# Nanobody variants against the HigA antidote protein

A tryptophan set in a helix is the most distinctive residue of this binding site, which also holds an aspartate, a stretch of nonpolar side chains and a polar loop. The target is a bacterial addiction module antidote protein of the HigA family, and the binder is a nanobody with three binding loops, CDR1 to CDR3.

Target sequence: MTRMHNPPHPGETLREDVLPALGLNVTAAAEQLRVTRAALSRVLNGRAAISPEMALRIEGWLGIENGGRADTWLSQQAAYDLWKARKAGAPKVTKASIAQSTSAA

Starting nanobody: QVQLQESGGGLVQAGGSLRLSCAASGYTYSIFYTGWYRQAPGKEREFVAAIFRSGSTNYADSVKGRFTISRDNAKNTVYLQMNSLKPEDTAVYYCAALASIGGLRARYWGQGTQVTVSS

The two are predicted to dock like this:
Amino acid sequence: MTRMHNPPHPGETLREDVLPALGLNVTAAAEQLRVTRAALSRVLNGRAAISPEMALRIEGWLGIENGGRADTWLSQQAAYDLWKARKAGAPKVTKASIAQSTSAA
Amino acid sequence: QVQLQESGGGLVQAGGSLRLSCAASGYTYSIFYTGWYRQAPGKEREFVAAIFRSGSTNYADSVKGRFTISRDNAKNTVYLQMNSLKPEDTAVYYCAALASIGGLRARYWGQGTQVTVSS
Repeated sequence: MTRMHNPPHPGETLREDVLPALGLNVTAAAEQLRVTRAALSRVLNGRAAISPEMALRIEGWLGIENGGRADTWLSQQAAYDLWKARKAGAPKVTKASIAQSTSAA
Repeated sequence: QVQLQESGGGLVQAGGSLRLSCAASGYTYSIFYTGWYRQAPGKEREFVAAIFRSGSTNYADSVKGRFTISRDNAKNTVYLQMNSLKPEDTAVYYCAALASIGGLRARYWGQGTQVTVSS
């Protein structure tokens, strides 16, 4: 069985699944969310992250029972951001020194 | 995890009907959306129909009035009743579910079922 290893940008979920399922184009969805079309379009195309404010708008829009929980949208955004950052290569850092013994003289 | 199994595809003459089933197993309580998509050879996958946990439904314009999505919660199964089938409905049909598990959103796909509509 294959699991999704690569979390999609949350905008992809909105664009590919949610908007079609609601029968809305971008303009109509932006109106319901009370944001500009441009702001929504940037999220849908992965050009902008889902902000906490946008996540709360989505929660009110879909309802908790239909997958609208704001924390879930934010978690999806964070998972995508971390996956992308890992793919670009972890920053080089100096490993912290952690004492193992009871004392140093 | 959620597993999805489509069934009900086949060969049918234009004007005929088929009912597709999408049976879900695993953490099915976590599913908040189930949708049907289809993909014809050489074309991109397209949305067909969806049902949310609330029971709200929607359809692509090309299938409105001909297809009906429904859900049997006791069987954890979503159906797509396809009536008045046309050759352009020929495609592999996939069900997909969106689920929220452990605070993370995931999409699950079935393996697909072939629908072929002959003239």

Every verdict on binding, like every structure here, is computed rather than measured. Residues are numbered sequentially along each chain, not by an antibody scheme. Each variant is made from the reference, the best design so far, and compared with it.

## F52W + R105F

What follows when CDR2 gets a larger ring and CDR3 trades a charge for a ring?

Prediction: Computed binding goes up sharply, and this variant becomes the reference.

The binder's Arg105 lies against target Thr72, Trp73 and Gln76, hydrogen bonding to Gln76 and the Gly67 backbone. Phe105 gives up the Gly67 bond, keeps the packing, adds target Thr13 and bonds to Gln76 through its own backbone. Binder Trp52 touches target Ala21, Leu22 and Asn66, as Phe52 does. Both rings plausibly bury more surface, but their contributions cannot be separated.

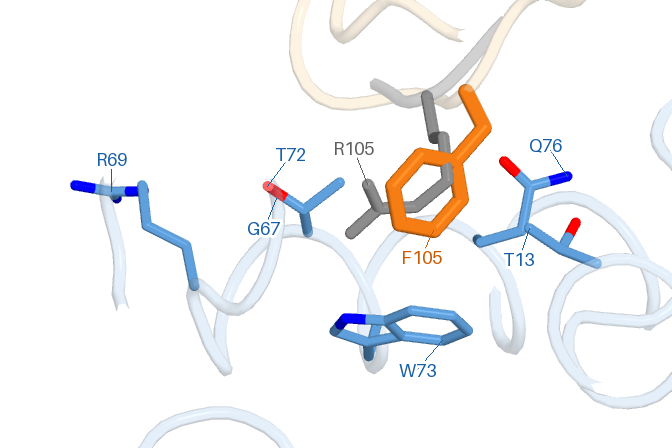
R105F with target Thr13, Thr72, Trp73 and Gln76, showing the old side chain in gray, the new one in orange and target residues in blue. These views use one predicted model apiece and draw its polar contacts as dashes; some don't hold up in repeat predictions, and the text doesn't count them.

## F32N + Y33R + F105P

How does the design fare with polar residues in CDR1 and proline in CDR3?

Prediction: It underperforms badly in silico.

In the reference, binder Phe32 rests on target Asn66 and Gly67, and binder Tyr33 on target Asp17 and Ala21. The variant has no reliable pose, so its contacts are unknown. Removing these rings along with Phe105 may cost too much packing, and proline has no backbone NH to donate.

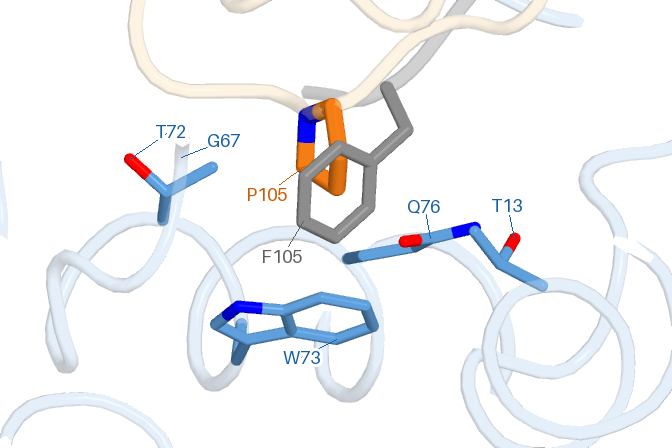
F105P beside target Thr13, Thr72, Trp73 and Gln76.

## F32A + W52Y + N58T + F105L

What happens when three aromatic side chains shrink and binder position 58 takes threonine?

Prediction: The changes are predicted to diminish binding greatly.

The reference's Asn58 hydrogen bonds to the target backbone at Ala21 and Leu22, beside binder Trp52. No dependable complex emerges for the variant. Trimming side chains in all three loops may leave too little surface against the target.

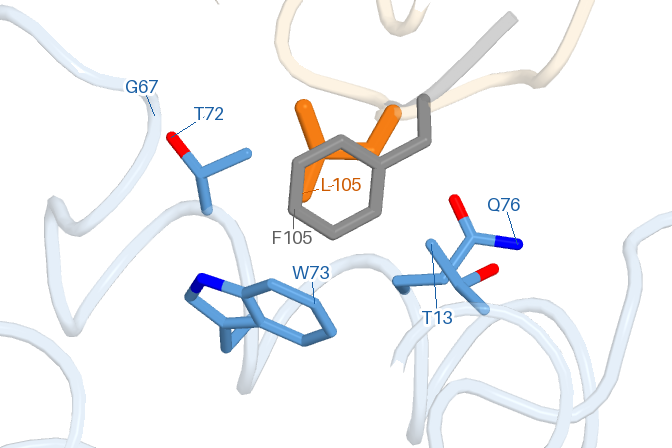
F105L near target Thr13, Thr72, Trp73 and Gln76.

## R53S + R107W

What is the effect of exchanging two binder arginines for serine and tryptophan?

Prediction: Computed binding goes down steeply.

Binder Arg53 contacts target Glu65 and Asn66, while binder Arg107 forms a salt bridge with target Asp17. The variant cannot be placed with confidence. A likely cost is the loss of positive charge facing these acidic patches.

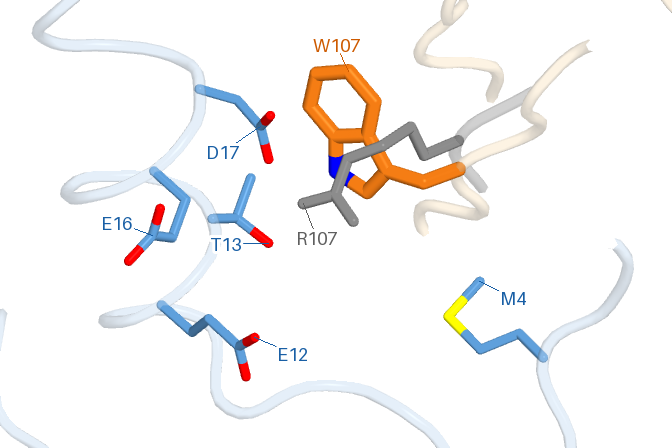
R107W with target Met4, Glu16 and Asp17.

## Y33H + W52I + N58L + F105M

How do histidine in CDR1 and nonaromatic, oily side chains in the other loops compare with the reference?

Prediction: The variant underperforms by a wide margin in silico.

It removes the binder rings that cover target Leu22 and Trp73, and Leu58 lacks the amide that Asn58 offers the target backbone. Its pose is uncertain, but the outcome suggests that hydrophobicity alone is not enough.

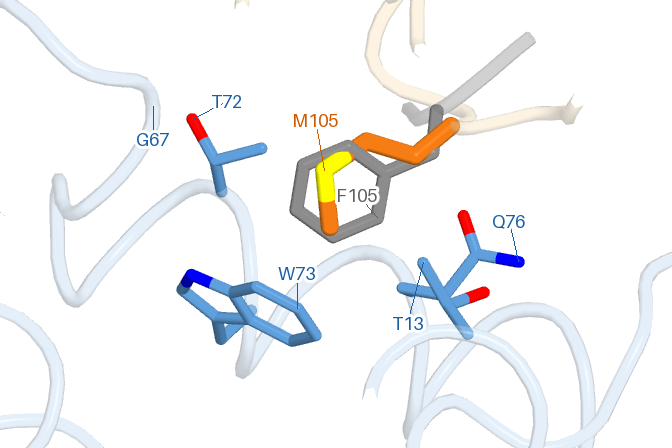
F105M beside target Thr13, Thr72, Trp73 and Gln76.

## F32H + W52Y + S54Y + F105S

What comes of two tyrosines in CDR2, with polar replacements for two phenylalanines?

Prediction: This set is predicted to diminish binding severely.

The reference's small Ser54 hydrogen bonds to target Asn66, where tyrosine may be too bulky. Serine at binder position 105 could hardly span target Thr13 and Trp73 as phenylalanine does. Without a trustworthy pose, both ideas remain inferences.

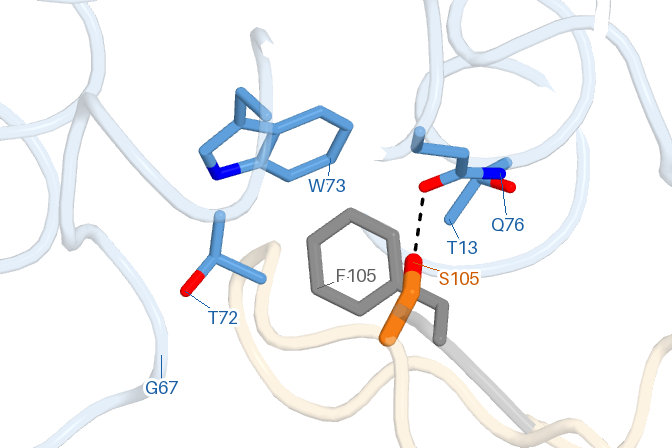
F105S near target Thr13, Thr72, Trp73 and Gln76.

## F32A + N58S

What do smaller side chains at binder positions 32 and 58 do?

Prediction: Computed binding holds about level, and the reference stays.

Binder Ala32 still touches target Asn66 but no longer Gly67. Binder Ser58 keeps the hydrogen bond to the target's Ala21 backbone and drops the one to Leu22. Neither the ring nor that bond appears essential.

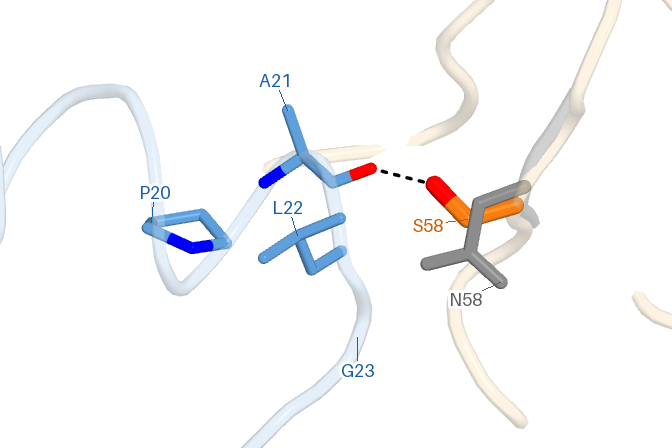
N58S with target Pro20, Ala21, Leu22 and Gly23.

## W52F + N58S + L104I

What if binder Ser58 comes with a smaller ring at 52 and isoleucine at 104?

Prediction: Computed binding goes down a long way.

Binder Phe52 retains target Ala21 and Leu22 but loses Asn66, and binder Arg53 loses its backbone bond to that residue. Binder Ile104 exchanges target Ser75 for Met4. Since N58S is tolerated in the preceding variant, suspicion falls on W52F or L104I.

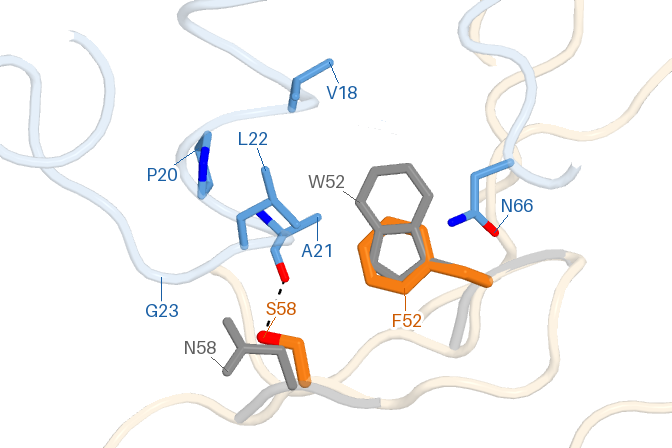
W52F + N58S beside target Ala21, Leu22 and Asn66.

## F32Q + R107Y

How does the design respond to glutamine in CDR1 and tyrosine in CDR3?

Prediction: In silico, it underperforms heavily.

Tyrosine cannot reproduce the salt bridge from binder Arg107 to target Asp17, and no convincing pose is found. Binder position 32 has already tolerated losing its ring, so the missing charge is the likelier cause.

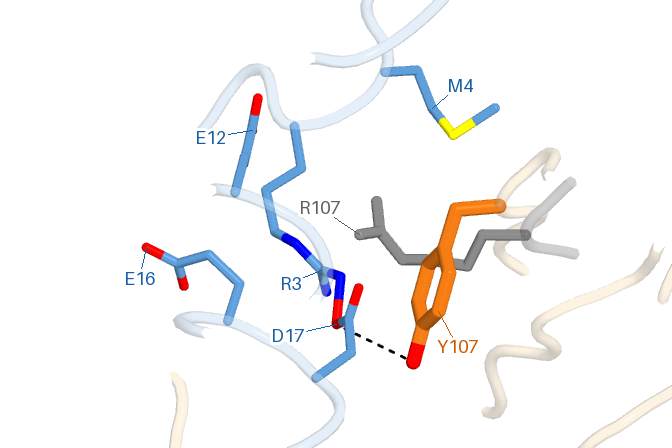
R107Y with target Arg3, Met4, Glu16 and Asp17.

## A50W + R107Y

What results when that tyrosine is paired with tryptophan at binder position 50?

Prediction: The pair is predicted to diminish binding strongly.

Binder Ala50 sits against target Ala21, where tryptophan may not fit, and the charged partner of target Asp17 is again absent. The modelled arrangement is too uncertain to distinguish these effects.

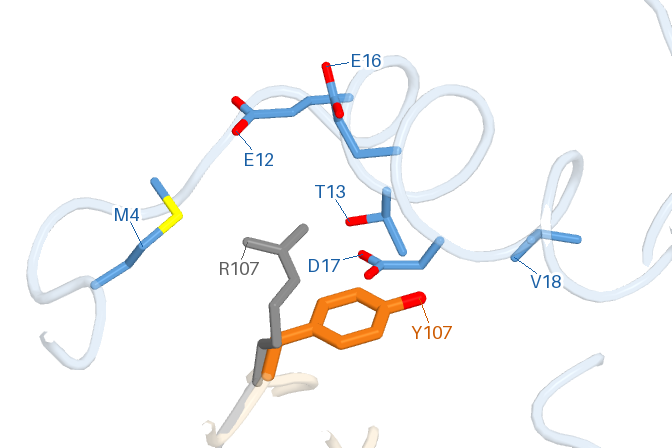
R107Y, laid onto the reference pose, near target Glu16 and Asp17.

## F32N + T34M + S100T + F105I

What happens with asparagine and methionine in CDR1 and two branched side chains in CDR3?

Prediction: The variant outperforms the reference in silico, and all four changes carry forward.

Binder Thr100 settles against target Thr72, which Ser100 only grazes. Binder Ile105 keeps target Thr72 and Trp73 but loses packing with Thr13 and Gln76. In CDR1, Asn32 preserves the contacts of Phe32, while Met34 has no lasting target contact. Elsewhere, binder Trp52 reaches target Leu62. The added packing may outweigh the losses, though no change is isolated.

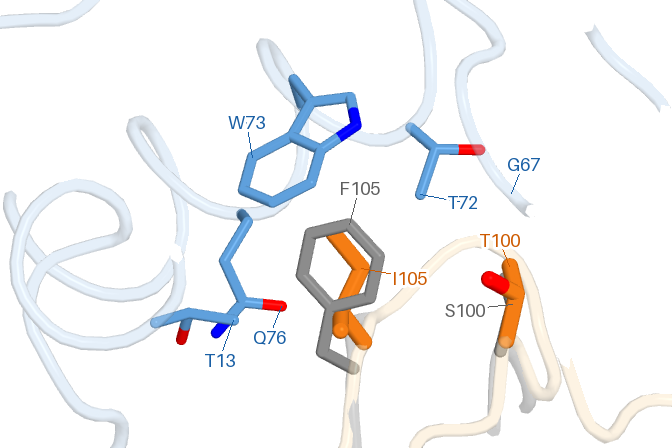
F105I + S100T beside target Thr72, Trp73 and Gln76.

## A50I + S54L + N58L + R107Y

Where does a more hydrophobic CDR2, together with Tyr107, leave the binder?

Prediction: Computed binding goes down drastically.

Leucine side chains cannot make the hydrogen bonds that binder Ser54 and Asn58 form with target Asn66 and Ala21, and target Asp17 loses its salt bridge partner. These polar losses may explain why no reliable complex appears.

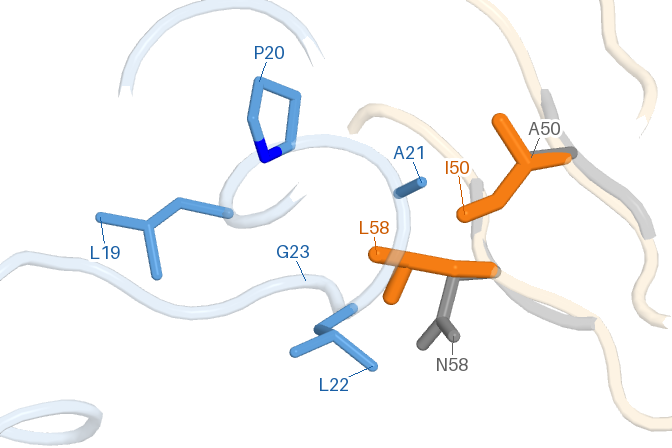
N58L + A50I, laid onto the reference pose, with target Pro20, Ala21 and Leu22.

## W52M + T100L

What do methionine at binder position 52 and leucine at 100 bring?

Prediction: Together they are predicted to diminish binding greatly.

Binder Met52 keeps target Leu22 and Asn66 but loses Leu62 and Ala21, including the hydrogen bond to the Ala21 backbone. Binder Leu100 meets target Val18 and Trp73 instead of Thr72. The pose shifts and binder Tyr33 leaves target Asp17, suggesting that one or both replaced residues help seat the nanobody.

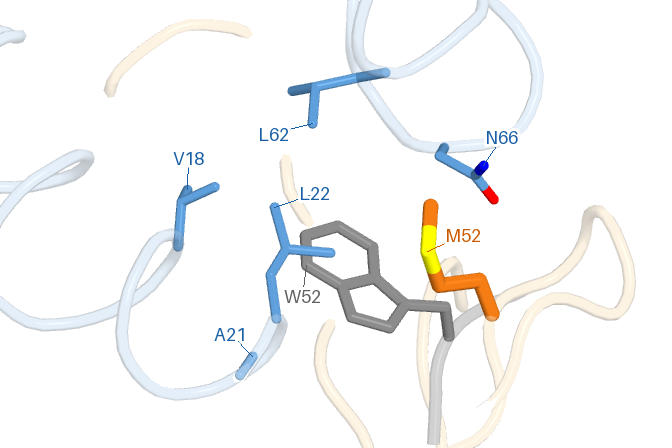
W52M among target Ala21, Leu22, Leu62 and Asn66.

## Y33F + R53Y + N58G + I105L

How do two conservative swaps combine with tyrosine and glycine in CDR2?

Prediction: This variant underperforms in silico.

Binder Phe33 loses the hydrogen bond to the target's Asp17 backbone and the contact with Ala21. Binder Gly58 only brushes target Ala21, where Asn58 packs and bonds. Binder Tyr53 and Leu105 keep their predecessors' contacts, so thinner coverage around target Ala21 is a plausible cause.

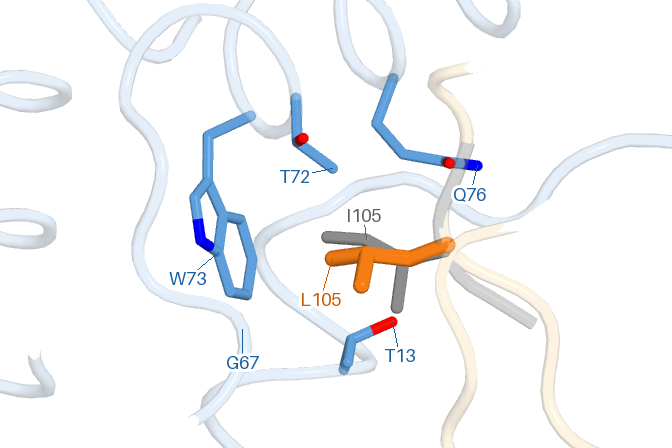
I105L near target Thr72, Trp73 and Gln76.

## Y33L + N58W + I105F

What follows when CDR1 gives up a ring while CDR2 and CDR3 each receive one?

Prediction: The changes are predicted to boost binding, and the variant becomes the reference.

Binder Trp58 trades a hydrogen bond for broader packing across target Ala21, Leu22 and Gly23. Binder Phe105 regains packing with target Thr13 and Gln76. Binder Leu33 still touches target Asp17 and Ala21, without tyrosine's hydrogen bond. Wider coverage seems to compensate for the lost bonds, with the credit belonging to the set.

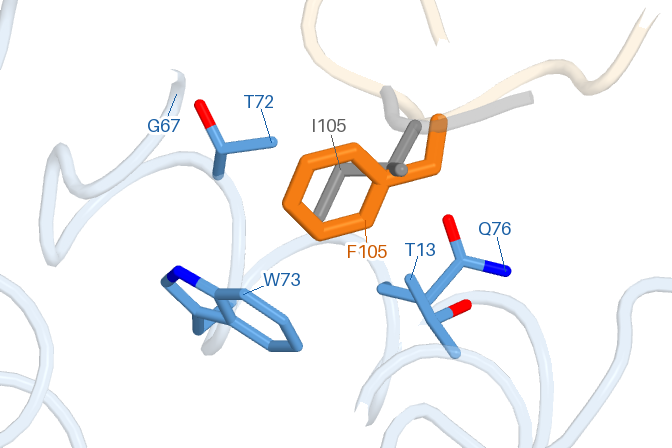
I105F with target Thr13, Thr72, Trp73 and Gln76.

## N32S + S54T + L98D + Y108V

What is the effect of two small polar swaps, plus aspartate and valine in CDR3?

Prediction: Computed binding goes down sharply.

In the reference, binder Leu98 lies against target Thr13 and Asp17, so an aspartate there could be repelled. Binder Asn32 and Ser54 both meet target Asn66, while binder Tyr108 scarcely reaches target Arg3. With no dependable pose, the cause stays open.

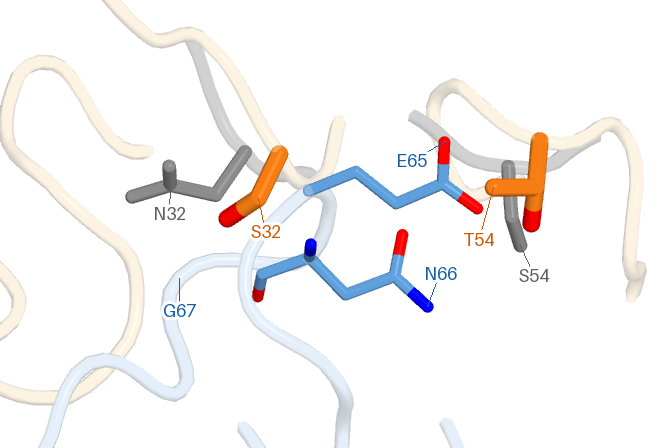
S54T + N32S, laid onto the reference pose, beside target Glu65, Asn66 and Gly67.

## N32Y + L33Y + W58S + F105H

How does the binder fare with two CDR1 tyrosines, Ser58 and His105?

Prediction: It underperforms in silico, and the reference stays.

Binder Ser58 bonds to the target's Ala21 backbone but leaves Leu22 and Gly23. Binder His105 gains a hydrogen bond to target Thr72 and loses Thr13. In CDR1, Tyr32 keeps the existing contacts, while Tyr33 loses target Asp17. The new hydrogen bonds apparently do not repay the lost packing.

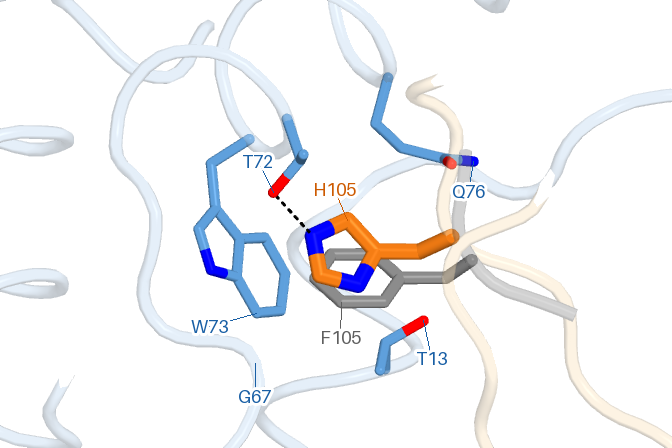
F105H near target Thr13, Thr72, Trp73 and Gln76.

## The overall best design

The best design is the Y33L + N58W + I105F variant, which far outperforms the start in silico. Its full set of changes from the start is F32N + Y33L + T34M + F52W + N58W + S100T + R105F.

Final sequence: QVQLQESGGGLVQAGGSLRLSCAASGYTYSINLMGWYRQAPGKEREFVAAIWRSGSTWYADSVKGRFTISRDNAKNTVYLQMNSLKPEDTAVYYCAALATIGGLFARYWGQGTQVTVSS

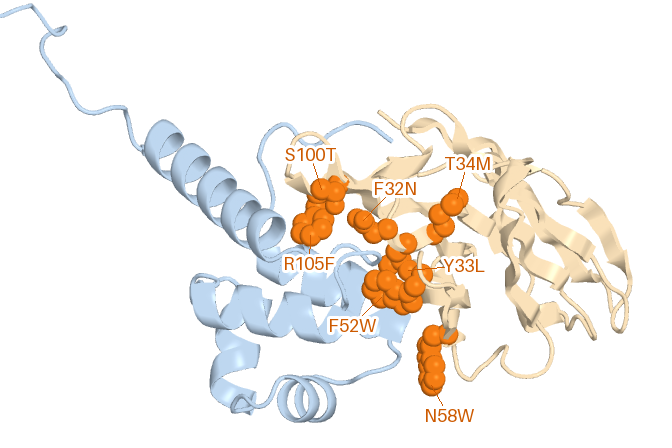
The final complex, with the target in pale blue, the binder in pale orange and side chains that differ from the start as orange spheres.

## What this target wants from a binder

The predictions favor broad nonpolar coverage of two target patches. Around target Ala21 and Leu22, they favor tryptophans at binder positions 52 and 58, supported by Leu33, Phe47 and a small Ala50. Around target Thr72 and Trp73, they favor Phe105 on the binder, with Thr100 and Leu104 nearby. Isoleucine at 105 also appears in an improved variant.

They also favor two polar anchors: binder Arg107 paired with target Asp17, and binder Ser54 bonded to target Asn66. Binder position 32 is more permissive.

The changes to avoid are replacements of binder Trp52, Ser54 or Arg107, since every variant carrying one has far lower computed binding. Bulk at 50, an acid at 98, and proline or serine at 105 also look unfavorable. Because every variant combines changes, these preferences are inferences from the whole series.